# A nanobody interface on a DPANN PIN domain nuclease

## The covered surface

The nanobody covers a mixed surface on its target, a PIN domain nuclease from the DPANN group: a hydrophobic patch between helices, a loop bearing adjacent glutamates, and neighbouring strands. All structures and binding effects described here come from computation rather than experiment.

Target sequence: MENNICLDTDFLVAFLRNDPEAVQWIKQNEEKCTLATTTINLFELHHGAAKSNKKEQNKEKVNQLGQRLIQLTLSAKSAEKAGELLAHLEKTGQPIHIKDILIGSITLAEGFAVKTNNKKHFERIDGLNVL

Starting nanobody: QVQLVESGGGLVQAGGSLRLSCAASGRTFQQYAYGWFRQAPGKEREFVAAIGSLLGSTYYADSVKGRFTISRDNAKNTVYLQMNSLKPEDTAVYYCAAVQFLRGSIRDADGYPYWGQGTQVTVSS

Structure prediction before any mutation:
Amino acid sequence: MENNICLDTDFLVAFLRNDPEAVQWIKQNEEKCTLATTTINLFELHHGAAKSNKKEQNKEKVNQLGQRLIQLTLSAKSAEKAGELLAHLEKTGQPIHIKDILIGSITLAEGFAVKTNNKKHFERIDGLNVL
Amino acid sequence: QVQLVESGGGLVQAGGSLRLSCAASGRTFQQYAYGWFRQAPGKEREFVAAIGSLLGSTYYADSVKGRFTISRDNAKNTVYLQMNSLKPEDTAVYYCAAVQFLRGSIRDADGYPYWGQGTQVTVSS
């Protein structure tokens, strides 16, 4: 079984700020794990950069980060999974933000676990391994 | 897809130094982890060193720790192996390898789908 790990936006923000726990986690895992993010996560990082006081500097940091990660995208297959999962959560009264369902569904469809500092964002997604 | 071309091999006396280069071509150089492996005649290919893609953490075989240094230059799409204090037992063909989707440890040759053709390093006594 492959150790495929998708890095969520909040974890990536911590990493970009040189948070010791995030940096140590990468050091411990990049020997044996495939590290990725989704283009939805990159959207969130670029939105943050565009709103920041250092727009060009932060845009470049996001671009460089994205170049070092595998970038998972919304495919026809992951879109089908996202739609099915969203319908299930609505039926059971468990609302979820569209960004989280897209990130979680892409991650799940590609066979990845998600690494996040906000596990509650993804706990409702059956079958997704949340780290 | 990535193509890998090693260079910098040659003949060197024991105690000497050599720097191997691995030029990578392709659009996604920075997303790959890279490894150096070596194979002496009649022996299996063995792990020498590896470097990760995101943070660039480095890993070494015990037999080369303290003597060899792996590095990467993302601007030049090149991976290096600086080999110091060379010994006759370092004599081998050295291969650069690349992987995007690990199926195990970065140390395991079986997990690397892309390989260079190799460069000969010969250390004379």

Numbering is sequential along each chain and follows no antibody scheme. Initially, the binder's CDR1 meets target residues Gln67 to Leu69. CDR2 rests on target Phe15 and Ile26 and reaches target Glu30 and Glu31, while CDR3 covers target Glu31 to Thr34 and Ile70. Every substitution is in the binder, and each mutant is built on and compared with the template, the best design up to that point.

## The hydrophobic patch and strands

The complex with the Leu55Val + Phe101Asp mutant is predicted to be about as tight as with the template. Val55 keeps leucine's packing on target Phe15, Ile26 and Lys27 but loses the backbone hydrogen bond to target Glu30. Asp101 leaves target Thr34 and lies against target Leu69 and Ile70. New hydrogen bonds, from Gln31 to target Gln67 and from Tyr59 to target Glu30, may offset the losses. Neither substitution is kept.

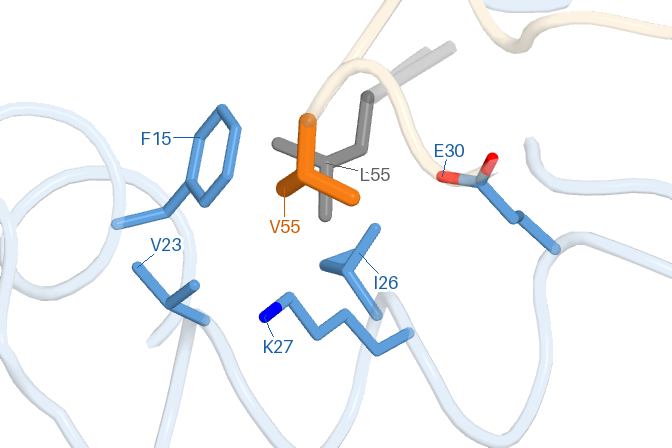
Leu55Val beside target Phe15, Ile26, Lys27 and Glu30, with the old side chain gray, the new one orange and target residues blue. Dashes in these pictures mark polar contacts in a single prediction; the discussion ignores those that don't recur across predictions.

## CDR2 along the acidic loop

Tyr59Asp, set against the template, is predicted to bind far more weakly, and no reliable complex emerges. Tyr59 in CDR2 lies against target Glu31 and hydrogen-bonds to its backbone. Aspartate removes the ring and brings negative charge toward an acidic loop, both plausible causes.

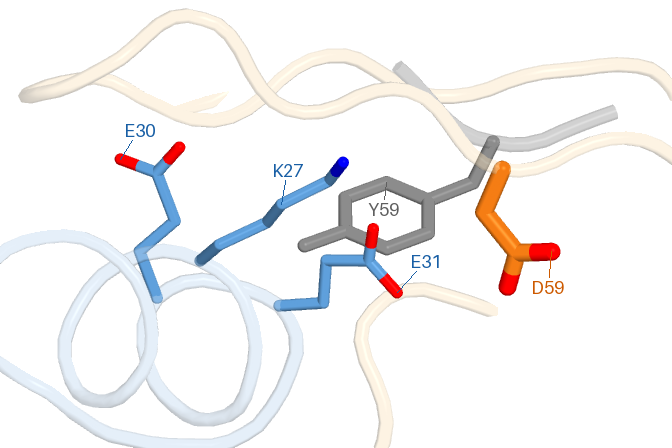
Tyr59Asp with target Lys27, Glu30 and Glu31.

Ser57Tyr amounts to a large downgrade in predicted binding, leaving the nanobody without a well-defined placement. Ser57 sits against target Glu30 and hydrogen-bonds to it. Tyrosine also has a hydroxyl, but at the end of a bulky ring that probably cannot fit the same space.

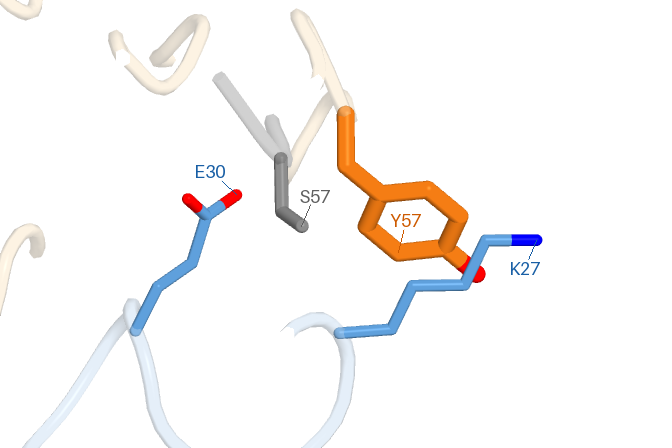
Ser57Tyr with target Lys27 and Glu30.

Relative to the template, Ser53Pro strengthens the predicted interaction. Serine and proline alike only graze target Glu30 and Arg68, so the contacts do not explain the gain. Proline restricts the backbone and may hold CDR2 in a shape suited to the target. This mutant becomes the template.

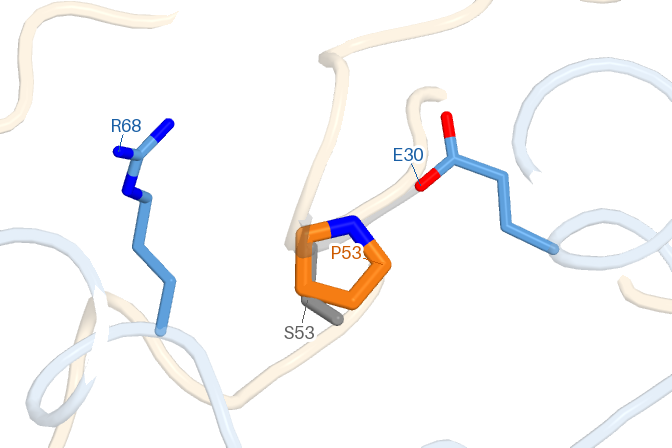
Ser53Pro with target Glu30 and Arg68.

The complex bearing Gly56Asn is likely looser than the template's. Both residues make only marginal contact with target Glu30. The cost may lie within CDR2, since glycine adopts turn geometries that are harder for other residues.

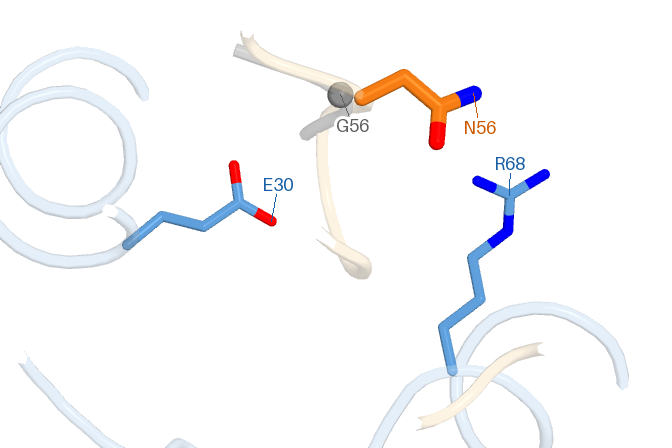
Gly56Asn with target Glu30 and Arg68.

Gly52Ala + Leu54Pro + Leu55Gly + Gly104Ser is expected to bind far more weakly than the template and yields no dependable model of the complex. The glycines it replaces hardly reach the target, whereas Leu54 and Leu55 cover target Phe15 and Ile26 and bond through their backbones to target Glu30. Losing both leucine side chains, along with the backbone NH at position 54, is a likely cause, though no substitution is isolated.

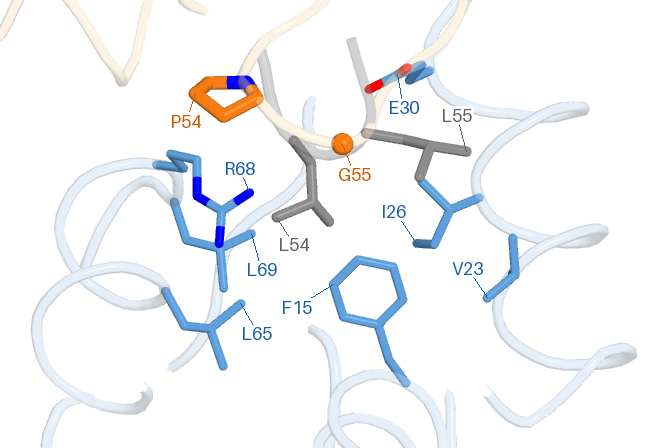
Leu54Pro and Leu55Gly, superimposed on the template's pose, with target Phe15, Ile26, Glu30 and Leu69.

## CDR2 and CDR3 around the glutamates

Gly56His + Ile106His is a major setback for predicted binding. His56 only brushes target Glu30 and Arg68. In CDR3, His106 retains isoleucine's packing and backbone pairing with target Glu31 and adds hydrogen bonds to the backbone of target Glu30 and Glu31. However, Ser57 loses its backbone bond to target Glu30. The added bonds may not compensate for a disturbed CDR2 turn, though either histidine could be responsible.

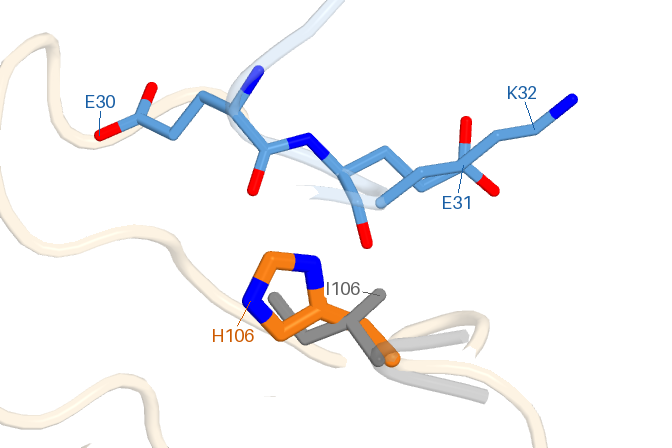
Ile106His with target Glu30, Glu31 and Lys32.

On the Pro53 template, Ser57Tyr again makes the predicted interaction much weaker, with no convincing binding mode. Here Ser57 engages target Glu30 through both backbone and side chain, an arrangement that seems to leave no room for a ring.

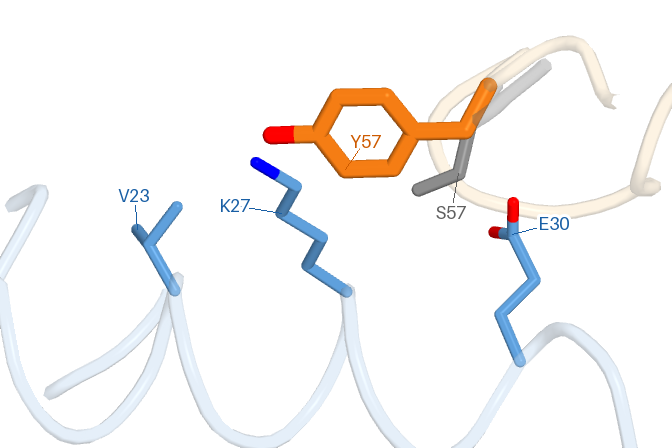
Ser57Tyr with target Val23, Lys27 and Glu30.

The complex with Gly52Leu + Leu54Phe + Leu55Gly + Ser57Thr is likely far looser than the template's, and its geometry remains unresolved. The mutant adds bulk at positions 52 and 57 beside target Glu30, enlarges one residue on the hydrophobic patch and strips the side chain from the other. Crowding and lost packing are both plausible but cannot be separated.

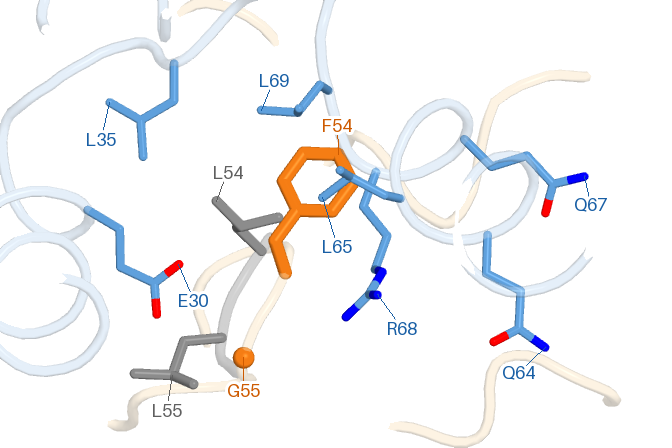
Leu54Phe and Leu55Gly, superimposed on the template's pose, with target Glu30, Leu35, Arg68 and Leu69.

Against the template, Ser57Arg + Phe101Leu binds much more weakly in the prediction. Arg57 gives up serine's hydrogen bonds to target Glu30 and lies against target Lys27, a like charge. Leu101 scarcely reaches target Thr34 and Ile70, which phenylalanine covered, and Tyr59 loses its bond to the backbone of target Glu31. Because Phe101Asp appeared in a neutral mutant, Arg57 is the stronger suspect.

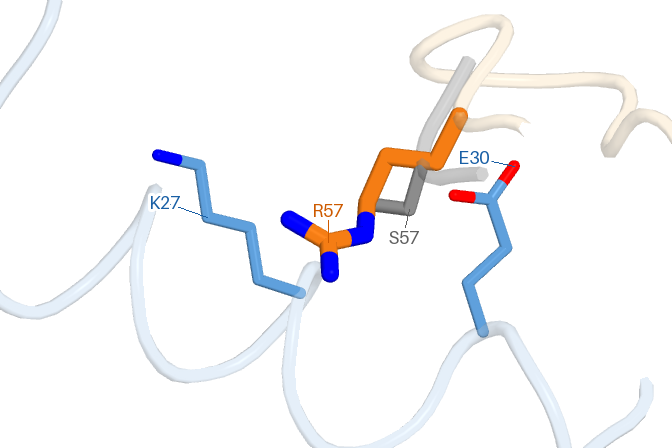
Ser57Arg with target Lys27 and Glu30.

Gly52Asp represents a steep drop in predicted binding, and the nanobody finds no clear position on the target. Gly52 lies just within reach of target Glu30. Aspartate probably crowds this spot while setting one carboxylate against another.

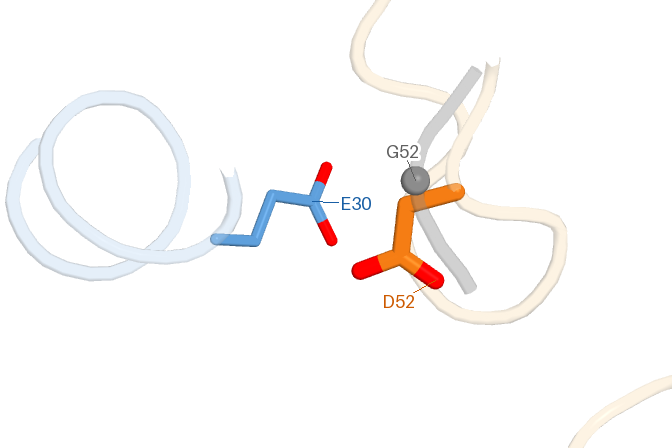
Gly52Asp, superimposed on the template's pose, with target Glu30.

Relative to the template, Phe101Tyr + Ile106Val makes the modelled interaction stronger. Tyr101 preserves the packing on target Thr34 and Ile70, and Val106 preserves the packing and backbone pairing with target Glu31. Nearby, Ser105 gains a hydrogen bond to target Glu31, suggesting that CDR3 settles more favorably, although neither substitution can be credited alone. Both enter the template.

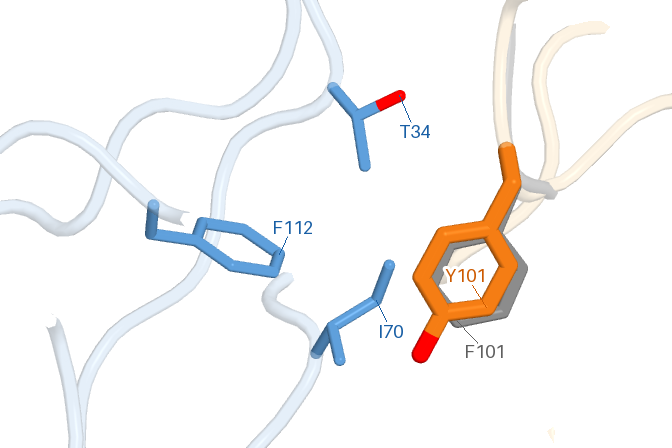
Phe101Tyr with target Thr34, Ile70 and Phe112.

With Val106Lys, the complex is likely much looser than with the template. Lysine keeps valine's contacts with target Glu31 and adds a hydrogen bond to the backbone of target Glu30, while Leu102 loses its packing on target Cys33. These changes do not readily explain so large a penalty. Lysine forms no salt bridge despite the nearby acids, so partial burial of its charge may be costly.

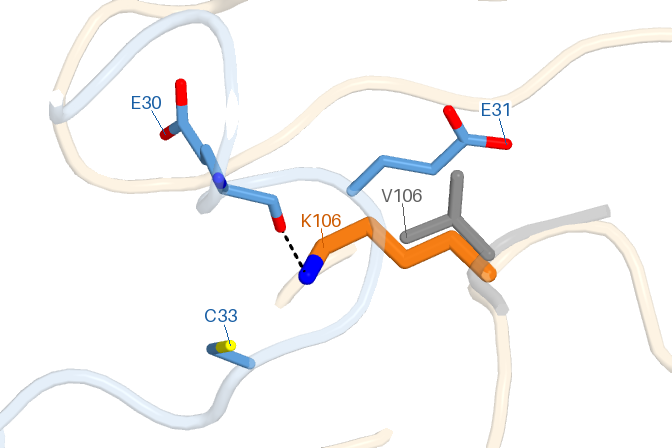
Val106Lys with target Glu30, Glu31 and Cys33.

## Contacts across the three loops

Gln30Gly + Pro53Ser + Gln100Leu + Val106Leu and the template are predicted to bind about equally. In CDR1, Gly30 forfeits the hydrogen bond to target Gln67 and most contact with target Arg68, and in CDR2, Ser53 loses proline's packing on target Glu30. Leu100 still touches target Ile70, and Leu106 maintains the contacts with target Glu31, although Leu102 leaves target Cys33. New backbone bonds, from Gln31 to target Gln67 and from Gly56 to target Glu30, may balance the losses. The template is unchanged.

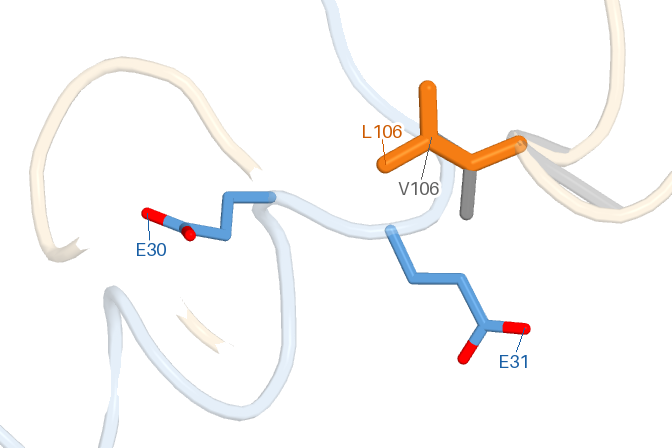
Val106Leu with target Glu30 and Glu31.

Pro53Gln + Ser57Gln + Val106Arg + Arg107Lys is a severe downgrade to predicted binding, with no trustworthy docked structure. Pro53 and Ser57 contact target Glu30, Val106 packs on target Glu31, and Arg107 forms a salt bridge with that same residue. Bulk at position 57 and charge at position 106 echo earlier losses, but individual effects are unknown.

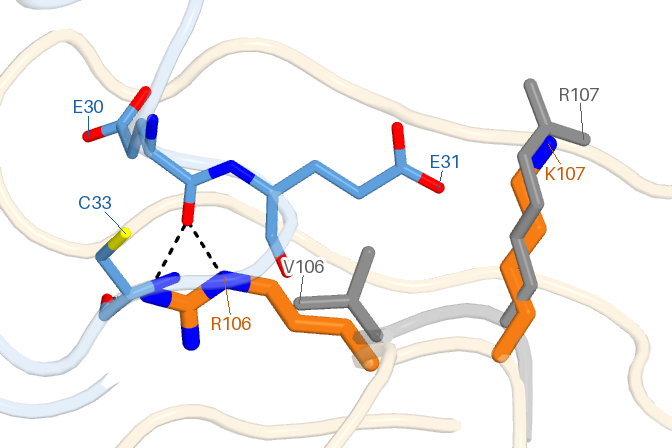
Val106Arg and Arg107Lys with target Glu30, Glu31 and Cys33.

Relative to the template, Gln30Gly + Gln100Arg + Ser105Thr + Asp110Ser strengthens the computed interaction. Gly30 again surrenders the bond to target Gln67, and Arg100 only skims target Thr34 and Ile70, where glutamine packed on the latter. Thr105 trades serine's hydrogen bond to target Glu31 and contact with target Lys32 for packing on Glu31. Position 110 makes no lasting contact before or after, while Gly56 gains a backbone bond to target Glu30. The contacts leave the gain largely unexplained, though a more positive CDR3 may suit the acidic loop. All four substitutions are carried forward.

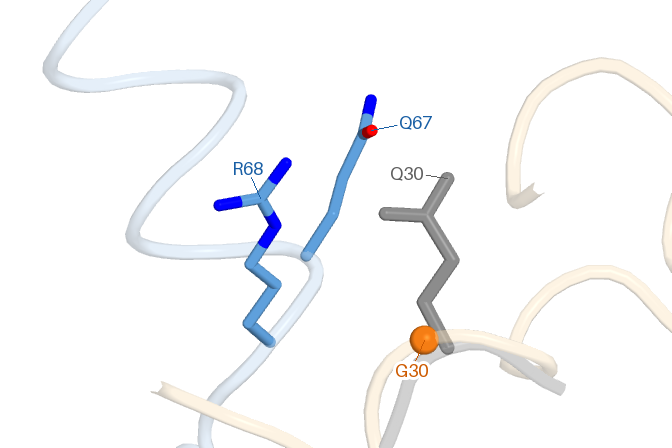
Gln30Gly with target Gln67 and Arg68.

The complex bearing Gln31Thr + Gly52Lys + Leu55Asp + Arg100Val is likely far looser than the template's and cannot be modelled with confidence. Gln31 hydrogen-bonds to the backbone of target Gln67 and Leu69, and the shorter threonine may not preserve this. Lys52 adds bulk beside target Glu30, and Asp55 puts a charge where leucine covered target Phe15 and Ile26. Arg100 was only a marginal contact, so the other substitutions are likelier causes.

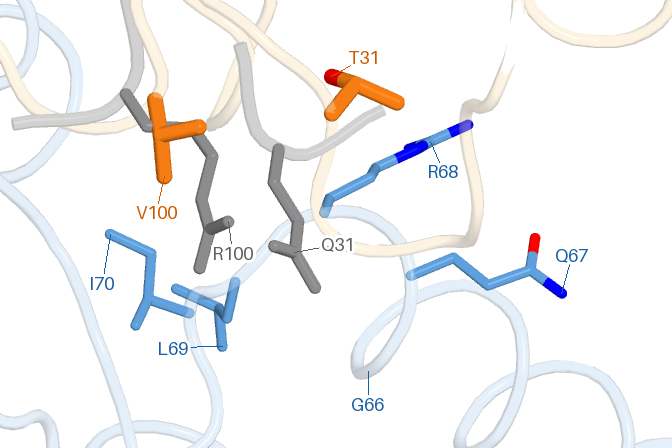
Gln31Thr and Arg100Val, superimposed on the template's pose, with target Gln67, Arg68, Leu69 and Ile70.

## The assembled interface

The best design carries Gln30Gly + Ser53Pro + Gln100Arg + Phe101Tyr + Ser105Thr + Ile106Val + Asp110Ser. It is predicted to bind far better than the starting nanobody, through a confidently modelled interface.

Final nanobody: QVQLVESGGGLVQAGGSLRLSCAASGRTFGQYAYGWFRQAPGKEREFVAAIGPLLGSTYYADSVKGRFTISRDNAKNTVYLQMNSLKPEDTAVYYCAAVRYLRGTVRDASGYPYWGQGTQVTVSS

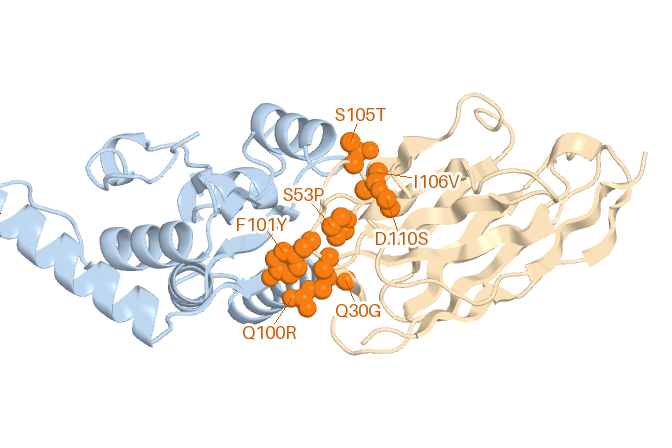
The whole final complex, with the target pale blue, the binder pale orange and side chains that differ from the start as orange spheres.

The predictions favor aliphatic side chains at binder positions 54 and 55, covering target Phe15 and Ile26. Target Glu30 is best served by a compact CDR2 that offers backbone hydrogen bonds and the Ser57 hydroxyl, with glycine at positions 52 and 56 and proline at 53. Around target Glu31, they favor Tyr59, the Arg107 salt bridge and an aliphatic residue at position 106, with valine in the best design.

Along the strands, Tyr101 covers target Thr34, Ile70 and Phe112, Leu102 bonds through its backbone to target Thr34, and Gln31 holds the backbone of target Gln67 and Leu69. Positions 30 and 100 appear more permissive.

The predictions disfavor bulk at position 57, aspartate at 52 or 59, replacement of Gly56 and, less certainly, loss of the hydrophobic side chain at 55. Positive charge beside the glutamates is not automatically helpful, as Lys106 shows. Close fit around the acidic loop appears to matter more than added charge or extra hydrogen bonds.